Side-chain preferences of an antibody Fv modelled against a bacterial 2Fe-2S ferredoxin

The target is a bacterial 2Fe-2S ferredoxin, a small iron-sulfur protein of the kind that carries electrons.

Target sequence: MPKMTFIYPDGKRQEVEAPLGQSILEIARANDVPIEGACDGSLSCSTCHVIVEPGYYELLDPAAEDEEDMLDLAIGVTKTSRLGCQVRMTEGLDGLTVTLSEETADFYKG

The site is largely acidic. It combines a strand and helix spanning Ile51 to Glu58, a helical stretch from Glu65 to Leu73, and a loop bearing Val77, Thr78, Lys79 and Thr80. The binder is an antibody Fv, whose heavy-chain and light-chain residues are marked HC and LC and numbered sequentially along each chain.

Starting design: VH: QVQLVQSGAEVKKPGASVKVSCKAFGYIFTSRKLHWVRQAPGQGLEWVGWIHPKSGRTRYAQKFQGRVTMTRDTSISTAYMELSRLRSDDTAVYYCARGGDKPFGPLASWGQGTMVTVSS VL: DIQMTQSPSSVSASVGDRVTIACQASQYIGYFVNWYQQRPGKAPQLLIYKASSLQSGVPSRFSGSGSGTDFTLTINSLQPEDFATYYCQQDYERSDTFGGGTKLEIK

A model of the two together, with the target as the first chain:
């Protein structure tokens, strides 16, 4: 069973089981990780924005143009930012590590 | 053979505006962000912003927010940077540069630069 | 916003010397640093990307290293044509920033 780690805005780390083929958003929801995902993966929002650790970012399939367009609108976006609904677990991504943005912290608080 | 060709030197008075052009050759113009970087005489490089030619989306450095407008005409593969309310400290060489295949990337191809002189 | 602090601001060295230029980011940026060379009167040219990858056509005497916040550009055997100003640049954020530059003068 592959695993992945969520890093919270306060630096807390949460390692979870990450079944093959599930998206980061689906894995987060199954483990009560506070990612909004308001559009449920329809690429009409950026609320599932995560920052992928650089080493793992290079292993991801390239983001589609629609995802890149949506990321251009996100707050706190970096070179290794992805939308969590668009990244699915593979065997090569075992140990995948992502950071929740400060935007996620604001959602979590309220 | 990627090539970026910029418009010629400009001399402006304080308070005026300037519009610099950058025509792209040798790649699909809409496939890459185009950056603008300036350099005052004897000074370092200063990022001004980028435009994504396909969508027209832009991002500007905070210092220039409200004074710079970046546009493009995809029919002639040309990007534009307009800087308004010019001051003497806007005197600089303005470069366009092509970004990489990803949202960010090294600026591997640069235009020749456009000298903009702002003097009373 | 990420600030890039470059040191030294200038250096004088002799042909054959080893020169090291440092660049420090104000926050973690992984390996997303690029280095540029600018000869007088010319546009900048990319030397190194992703902290340590040489751009095509760049001599092997140039090397880059570092990750996180601290990065270096090294010229192992300085040549007369290396007289130029060198800039680091982060591209980790979607708003680039450059270091202040290091002017390399050949004695």
């Amino acid at each position: 069973m592959p695993k992945m780690t969520f890093i919270y805005p306060d630096g807390k780390r949460q390692e979870v089981e990450a079944p093959l083929g599930q998206s980061i958003l689906e894995i987060a929801r199954a483990n009560d990780v506070p990612i909004e995902g308001a559009c449920d993966g329809s690429l009409s929002c950026s609320t599932c924005h995560v920052i992928v650790e650089p080493g793992y970012y290079e292993l991801l399939d390239p983001a589609a143009e629609d995802e890149e367009d949506m990321l251009d609108l996100a707050i706190g976006v970096t070179k290794t930012s992805r939308l969590g609904c668009q990244v699915r677990m593979t065997e090569g991504l075992d140990g995948l590590t992502v950071t929740l943005s400060e935007e996620t912290a604001d959602f979590y608080k309220g | 053979q990627v090539q970026l060709v910029q418009s010629g030197a400009e001399v402006k008075k304080p308070g005026a505006s300037v519009k610099v052009s950058c025509k792209a050759f040798g790649y699909i113009f809409t496939s890459r962000k185009l950056h603008w970087v300036r350099q005052a005489p004897g000074q370092g490089l200063e990022w001004v912003g980028w435009i994504h030619p396909k969508s027209g989306r832009t991002r500007y450095a905070q210092k220039f927010q409200g004074r710079v407008t970046m546009t493009r005409d995809t029919s002639i593969s040309t990007a534009y940077m307009e800087l308004s309310r010019l001051r003497s400290d806007d005197t600089a060489v303005y470069y366009c540069a092509r970004g990489g295949d990803k949202p960010f990337g090294p600026l591997a191809s640069w235009g020749q630069g456009t000298m903009v002189t702002v003097s009373s | 916003d990420i600030q890039m602090t470059q040191s030294p601001s200038s250096v004088s060295a002799s042909v054959g010397d080893r020169v090291t230029i440092a660049c420090q980011a104000s926050q973690y940026i992984g390996y997303f640093v690029n280095w540029y060379q600018q000869r007088p009167g010319k546009a900048p040219q990319l030397l190194i990307y992703k902290a340590s990858s040489l751009q095509s056509g760049v001599p092997s005497r140039f090397s880059g290293s570092g990750s996180g916040t601290d990065f270096t550009l090294t010229i192992n055997s300085l040549q007369p044509e290396d007289f130029a100003t060198y800039y680091c640049q982060q591209d980790y954020e979607r708003s680039d920033t450059f270091g202040g530059g290091t002017k390399l003068e050949i004695k």

All structures and binding outcomes described here are computed, not measured. Each variant is made from, and compared with, the best design so far, termed the template.

(1) Consider LC p.Tyr92Val, which is predicted to worsen binding. In the template, LC Tyr92 of CDR-L3 rests against target Thr78 and forms a backbone-to-backbone hydrogen bond with target Lys79. The variant cannot be placed reliably, so its contacts are unknown. Valine has the same backbone groups, which suggests that the missing ring or the added β-branch is responsible. The starting design remains the template.

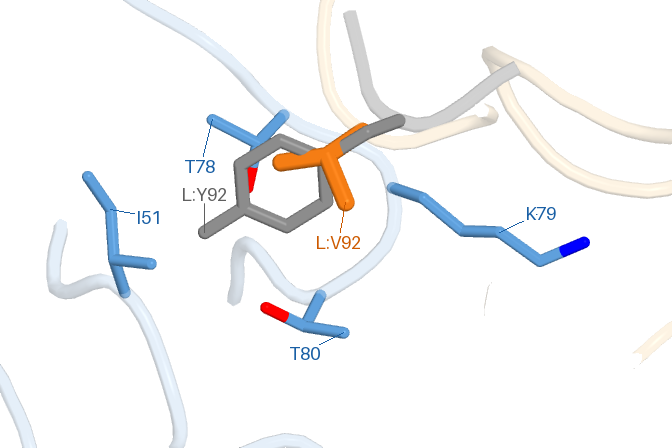
LC p.Tyr92Val near target Thr78 and Lys79, with the old side chain gray, the new one orange and target residues blue. Dashes in these pictures mark polar contacts in a single prediction; only those that persist from model to model count as bonds in the text.

(2) If HC p.Gly105Trp is made, the Fv is expected to bind better. Glycine at this CDR-H3 position only grazes target Lys79, whereas tryptophan lies against both target Glu68 and Lys79, plausibly covering their aliphatic stems. Nearby, HC Lys102 takes over the salt bridge to target Glu65 from HC Lys54 and bonds to the backbone of target Ala63, while HC Pro103 moves from target Glu68 to Tyr57. These shifts may contribute, and the variant becomes the template.

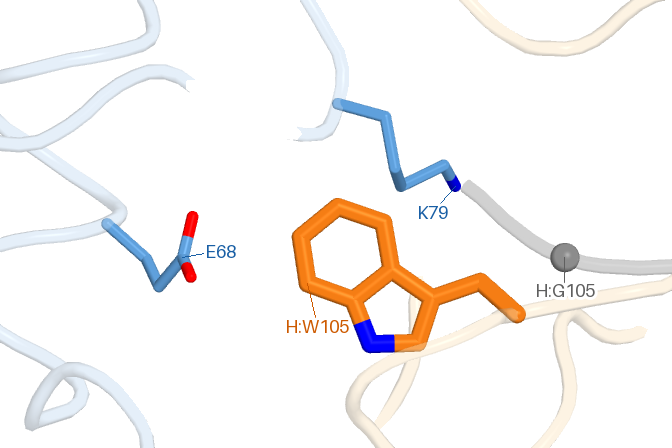
HC p.Gly105Trp with target Glu68 and Lys79.

(3) The takeaway for HC p.His52Asn is that predicted binding holds steady. The CDR-H2 histidine has only marginal contact with target Glu65 and Asp69, while asparagine donates a hydrogen bond to target Asp72. The bridge to target Glu65 passes back from HC Lys102 to HC Lys54, and LC Tyr31 loses its packing against target Glu58. Gains and losses appear to cancel, and the template is kept.

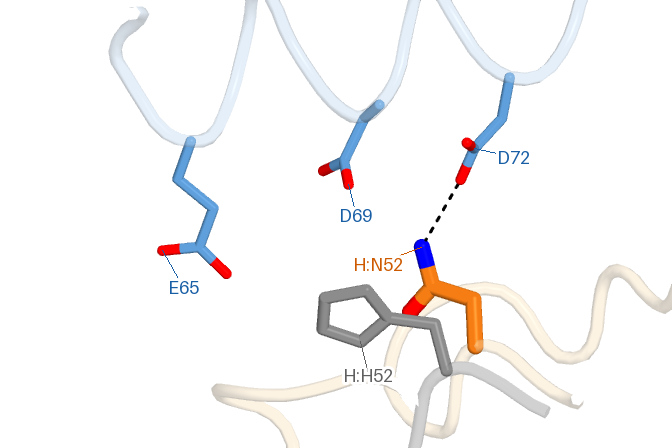
HC p.His52Asn with target Glu65, Asp69 and Asp72.

(4) When LC p.Tyr28Ile/p.Tyr92Ile is applied, modelled binding weakens sharply. LC Tyr28 of CDR-L1 merely brushes target Pro54 in the template, whereas LC Tyr92 engages target Thr78 and Lys79. No dependable complex emerges, and the pair is set aside. By analogy with variant 1, a β-branched residue at LC position 92 is a likely cause, although the two effects cannot be separated.

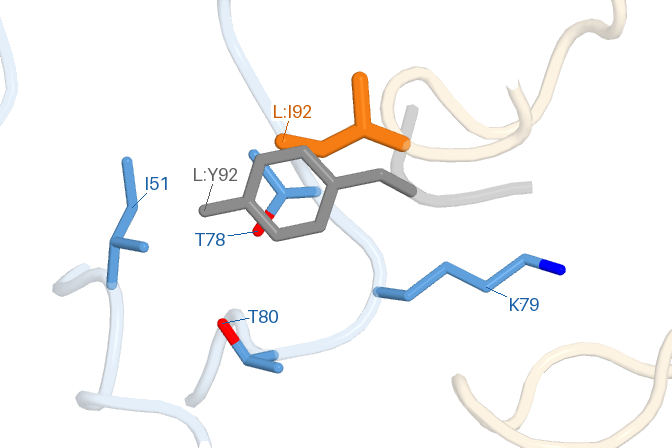
LC p.Tyr92Ile with target Ile51, Thr78, Lys79 and Thr80.

(5) Consider HC p.Trp105Arg/LC p.Tyr31Leu, which is predicted to worsen binding greatly. Arginine replaces the indole covering target Glu68 and Lys79 with a flexible, charged chain. Leucine removes a CDR-L1 tyrosine that lies against target Pro54 and Glu58, hydrogen bonding to the backbone of the former and the side chain of the latter. The variant's position on the target is uncertain, and either loss could matter. Neither substitution is retained.

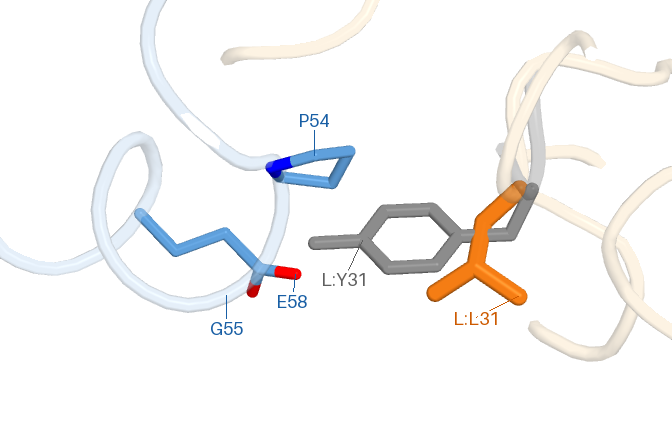
LC p.Tyr31Leu, laid onto the template's pose, with target Pro54, Gly55 and Glu58.

(6) If LC p.Ile29Val/p.Phe32Met is made, the Fv is expected to bind far worse. Within CDR-L1, LC Ile29 makes no consistent target contact, while LC Phe32 sits against target Pro54, Lys79 and Thr80. Shortening the isoleucine may loosen the loop's internal support just as a rigid ring gives way to a flexible chain, but no trustworthy pose is available to test this. The template stands.

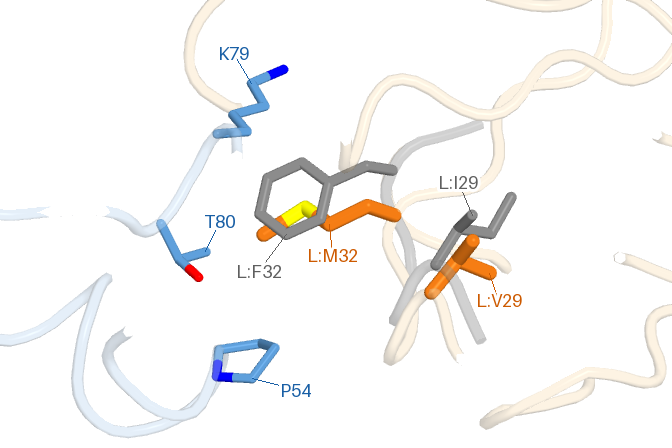
LC p.Ile29Val/p.Phe32Met with target Pro54, Lys79 and Thr80.

(7) For LC p.Gly30Trp/p.Phe32Met, the takeaway is that predicted binding improves. Where LC Gly30 scarcely reaches target Pro54, tryptophan spreads across target Ile51, Glu53 and Pro54. LC Met32 keeps the contacts with target Pro54 and Thr80, and LC Arg94 gains packing against target Lys79. LC Tyr31 bonds to the backbone of target Gly55, although HC Lys102 loses target Ala63, Glu65 and Glu68. Covering a partly nonpolar patch plausibly explains the gain, though neither substitution is isolated. Since variant 6 shares the methionine, either its valine is harmful or the tryptophan compensates here. Both substitutions enter the template.

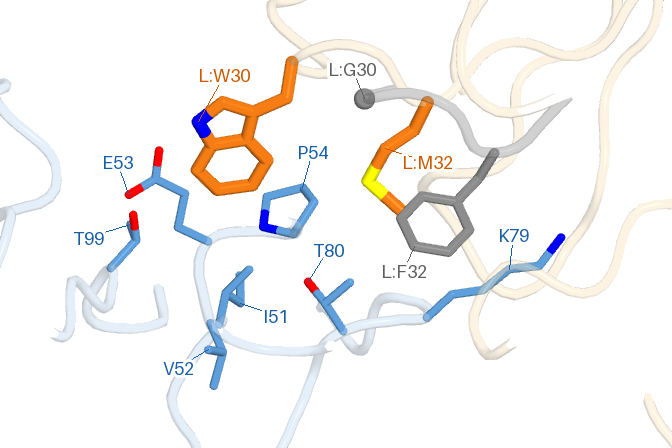
LC p.Gly30Trp/p.Phe32Met with target Ile51, Glu53, Pro54, Lys79 and Thr80.

(8) When LC p.Tyr31Val is applied, binding is expected to weaken. The tyrosine leans on target Pro54 and hydrogen bonds to the backbone of target Gly55. Valine, shorter and without a hydroxyl, keeps no stable contact, presumably because it cannot span the gap. Tyrosine is retained.

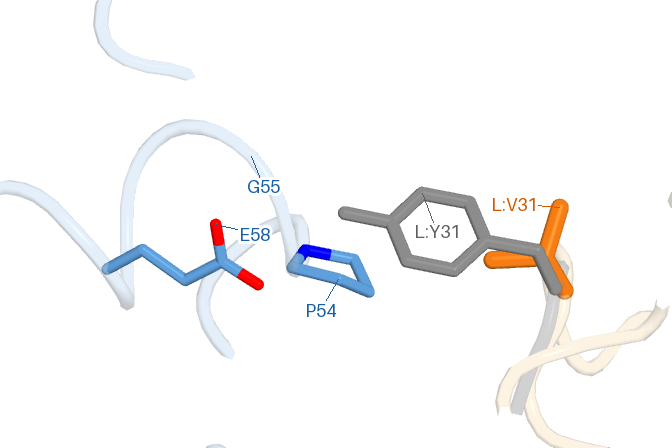
LC p.Tyr31Val with target Pro54, Gly55 and Glu58.

(9) Consider HC p.Arg59Leu/LC p.Trp30Pro, which greatly worsens computed binding. Leucine cannot reproduce the hydrogen bond from the CDR-H2 arginine to the backbone of target Asp72, and proline keeps target Pro54 but gives up Ile51 and Glu53. Salt bridges from HC Lys33 to target Asp72 and from LC Arg94 to target Glu68 also disappear. Damage on both chains probably accounts for the size of the loss, and the template is unchanged.

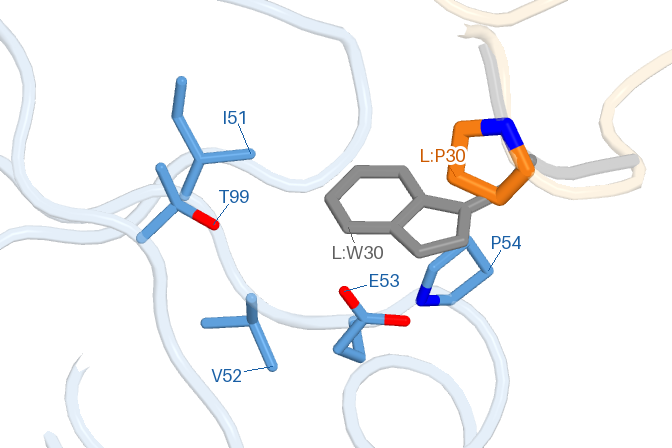
LC p.Trp30Pro with target Ile51, Glu53 and Pro54.

(10) If HC p.His52Asn is made in the present template, the Fv is expected to bind about equally well. Asparagine again trades a glancing contact with target Glu65 for a hydrogen bond to target Asp72, while packing shifts elsewhere. That aspartate already has charged partners, so another donor may add little. Histidine stays.

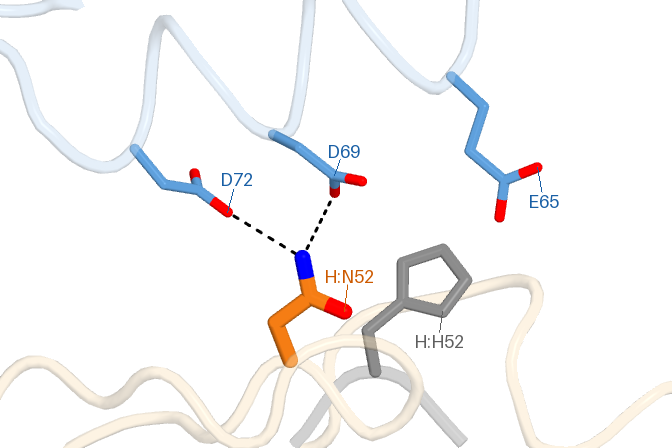
HC p.His52Asn beside target Glu65, Asp69 and Asp72.

(11) The takeaway for HC p.Phe104Tyr/LC p.Met32Lys is that predicted binding deteriorates. The new CDR-H3 tyrosine hydrogen bonds to target Glu58 but loses the phenylalanine's contact with target Pro54. The lysine retains target Pro54, releases Thr80 and forms no salt bridge. Polar groups may be costly to bury here, particularly a positive charge near target Lys79. The pair is not carried forward.

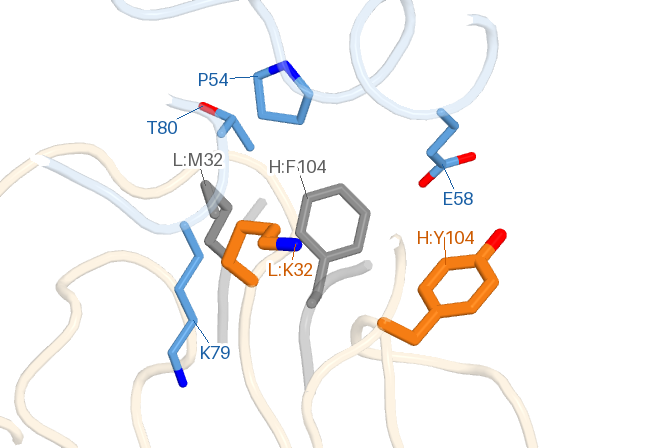
HC p.Phe104Tyr/LC p.Met32Lys with target Pro54, Glu58, Lys79 and Thr80.

(12) When LC p.Trp30Asp is applied, modelled binding weakens. Aspartate still touches target Pro54, but it no longer covers target Ile51 and brings a negative charge close to target Glu53. Lost packing and repulsion probably both contribute, and the template keeps its tryptophan.

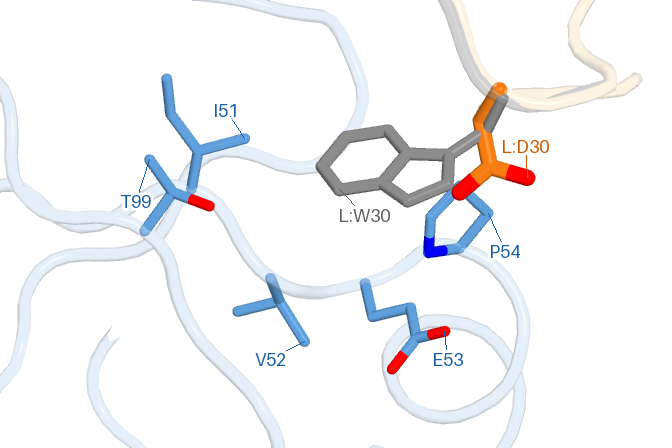
LC p.Trp30Asp with target Ile51, Glu53 and Pro54.

(13) Consider HC p.Phe104Leu/LC p.Arg94Lys, which is predicted to worsen binding. Leucine maintains contact with target Pro54 and Glu58 and adds Thr80. In CDR-L3, lysine preserves the salt bridges to target Glu68 and Asp72, but lacks the arginine's packing against target Lys79 and its bond to the Thr78 backbone. HC Lys33 also loses its bridge to target Asp72. These losses may outweigh the new packing, though neither substitution can be singled out. The template stands.

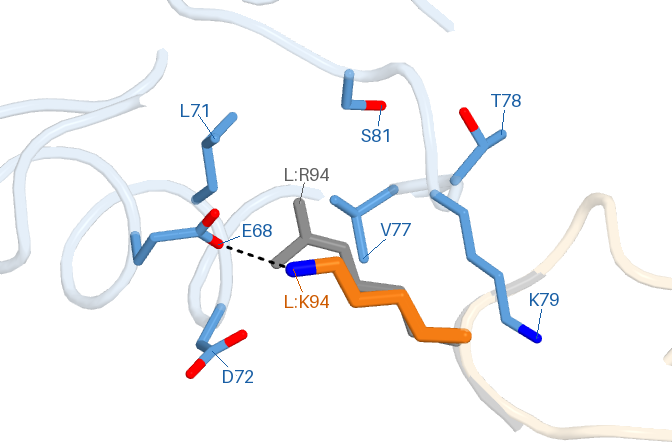
LC p.Arg94Lys with target Glu68, Asp72, Val77, Thr78 and Lys79.

(14) If LC p.Tyr31Pro is made, the Fv is expected to bind far worse. Like valine, proline forfeits the contacts with target Pro54 and Gly55, so contacts alone do not explain the larger penalty. Its constrained backbone may additionally distort CDR-L1 between LC Trp30 and LC Met32. The substitution is discarded.

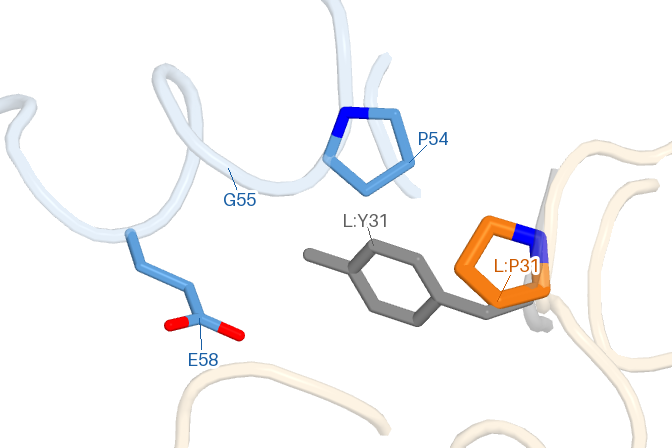
LC p.Tyr31Pro with target Pro54, Gly55 and Glu58.

(15) For HC p.Arg57Leu/LC p.Glu93Gln, the takeaway is that computed binding holds roughly steady. The CDR-H2 arginine lies along target Asp69 and Leu73 without a salt bridge, and leucine offers similar packing against target Asp72 and Leu73. In CDR-L3, glutamine, like glutamate, only skims target Val77 to Lys79. Neither charge appears essential, unless the effects offset each other. The template is unchanged.

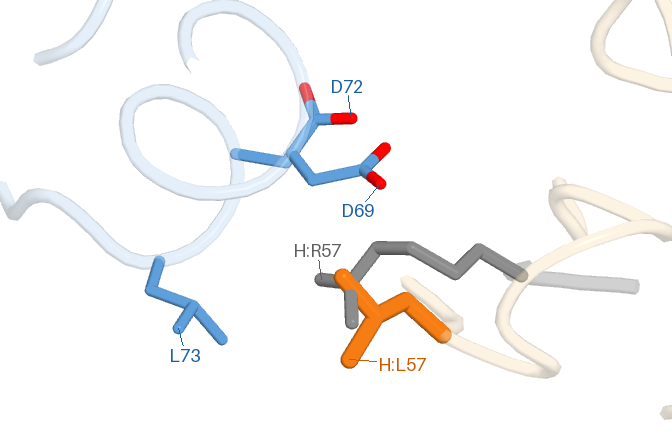
HC p.Arg57Leu with target Asp69, Asp72 and Leu73.

(16) When HC p.Arg57Tyr/LC p.Arg94Lys is applied, binding is predicted to strengthen. Tyrosine inherits the contacts with target Asp69 and Leu73. Lysine keeps the bridge to target Asp72 and the packing along Val77 to Lys79, but loses the bonds to target Glu68 and the Thr78 backbone. Meanwhile, HC Arg59 and LC Tyr31 gain hydrogen bonds to the backbones of target Ala74 and Pro54, respectively. A rigid ring may suit the helix surface, but the lysine's share remains unresolved. This variant becomes the template.

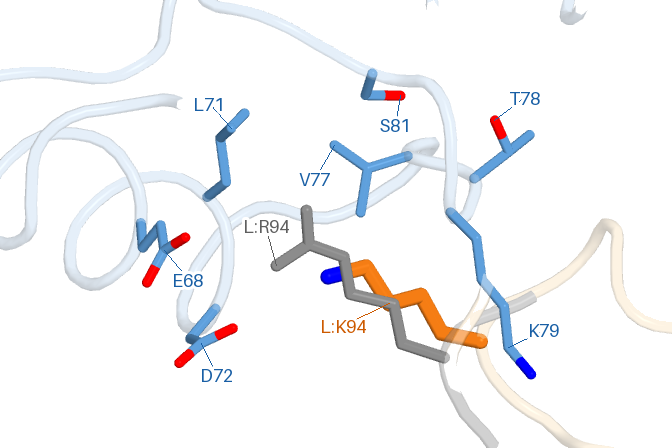
LC p.Arg94Lys beside target Glu68, Asp72, Val77, Thr78 and Lys79.

(17) Consider HC p.Phe104Leu/LC p.Asp96Gln, which is expected to worsen binding severely. In the template, HC Phe104 rests on target Glu58, and LC Asp96 of CDR-L3 forms a salt bridge with target Lys79. The variant yields no reliable pose. Neutralizing a partner of that lysine is a plausible cause, but the leucine also occurs in the unfavorable variant 13 and may contribute. Neither substitution is kept.

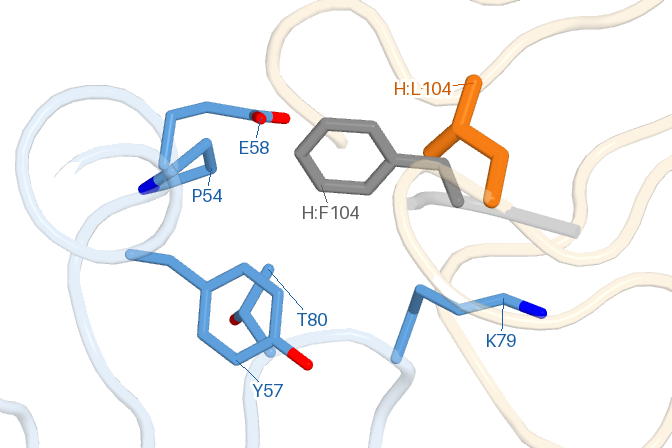
HC p.Phe104Leu with target Pro54, Tyr57, Glu58, Lys79 and Thr80.

The best design overall is variant 16, which carries HC p.Arg57Tyr/p.Gly105Trp and LC p.Gly30Trp/p.Phe32Met/p.Arg94Lys. Its predicted binding is far better than that of the starting design, and its interface is modelled with moderate confidence.

Final design: VH: QVQLVQSGAEVKKPGASVKVSCKAFGYIFTSRKLHWVRQAPGQGLEWVGWIHPKSGYTRYAQKFQGRVTMTRDTSISTAYMELSRLRSDDTAVYYCARGGDKPFWPLASWGQGTMVTVSS VL: DIQMTQSPSSVSASVGDRVTIACQASQYIWYMVNWYQQRPGKAPQLLIYKASSLQSGVPSRFSGSGSGTDFTLTINSLQPEDFATYYCQQDYEKSDTFGGGTKLEIK

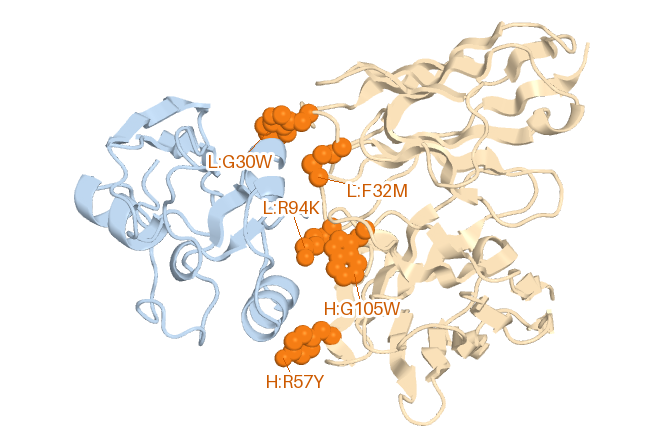
The final complex, with the target pale blue, the Fv pale orange and side chains that differ from the start as orange spheres.

The predictions favor broad aromatic surfaces alongside specific charge pairs. Around target Pro54, they prefer tryptophan at LC position 30 and tyrosine at LC position 31, with methionine accepted at LC position 32 in that setting. They also favor LC Tyr92 beside target Thr78 and, on evidence from paired substitutions only, HC Phe104 against target Glu58 and HC Tyr57 against target Asp69 and Leu73. Tryptophan is preferred to glycine at HC position 105, although it is not among the final model's main contacts.

In that model, HC Lys33 and LC Lys94 pair with target Asp72, whose backbone is held by HC Arg59. HC Lys54 meets target Glu65, LC Lys50 meets target Glu58, and LC Asp91 and LC Asp96 balance target Lys79, so even this acidic site appears to call for some negative charge. HC position 52 accepts histidine or asparagine. The predictions argue against replacing LC Tyr31 or LC Tyr92 with smaller aliphatic residues, introducing proline into the contacting part of CDR-L1, and placing an acid beside target Glu53. Less directly, they also disfavor lysine at LC position 32 and the loss of HC Arg59 or LC Asp96.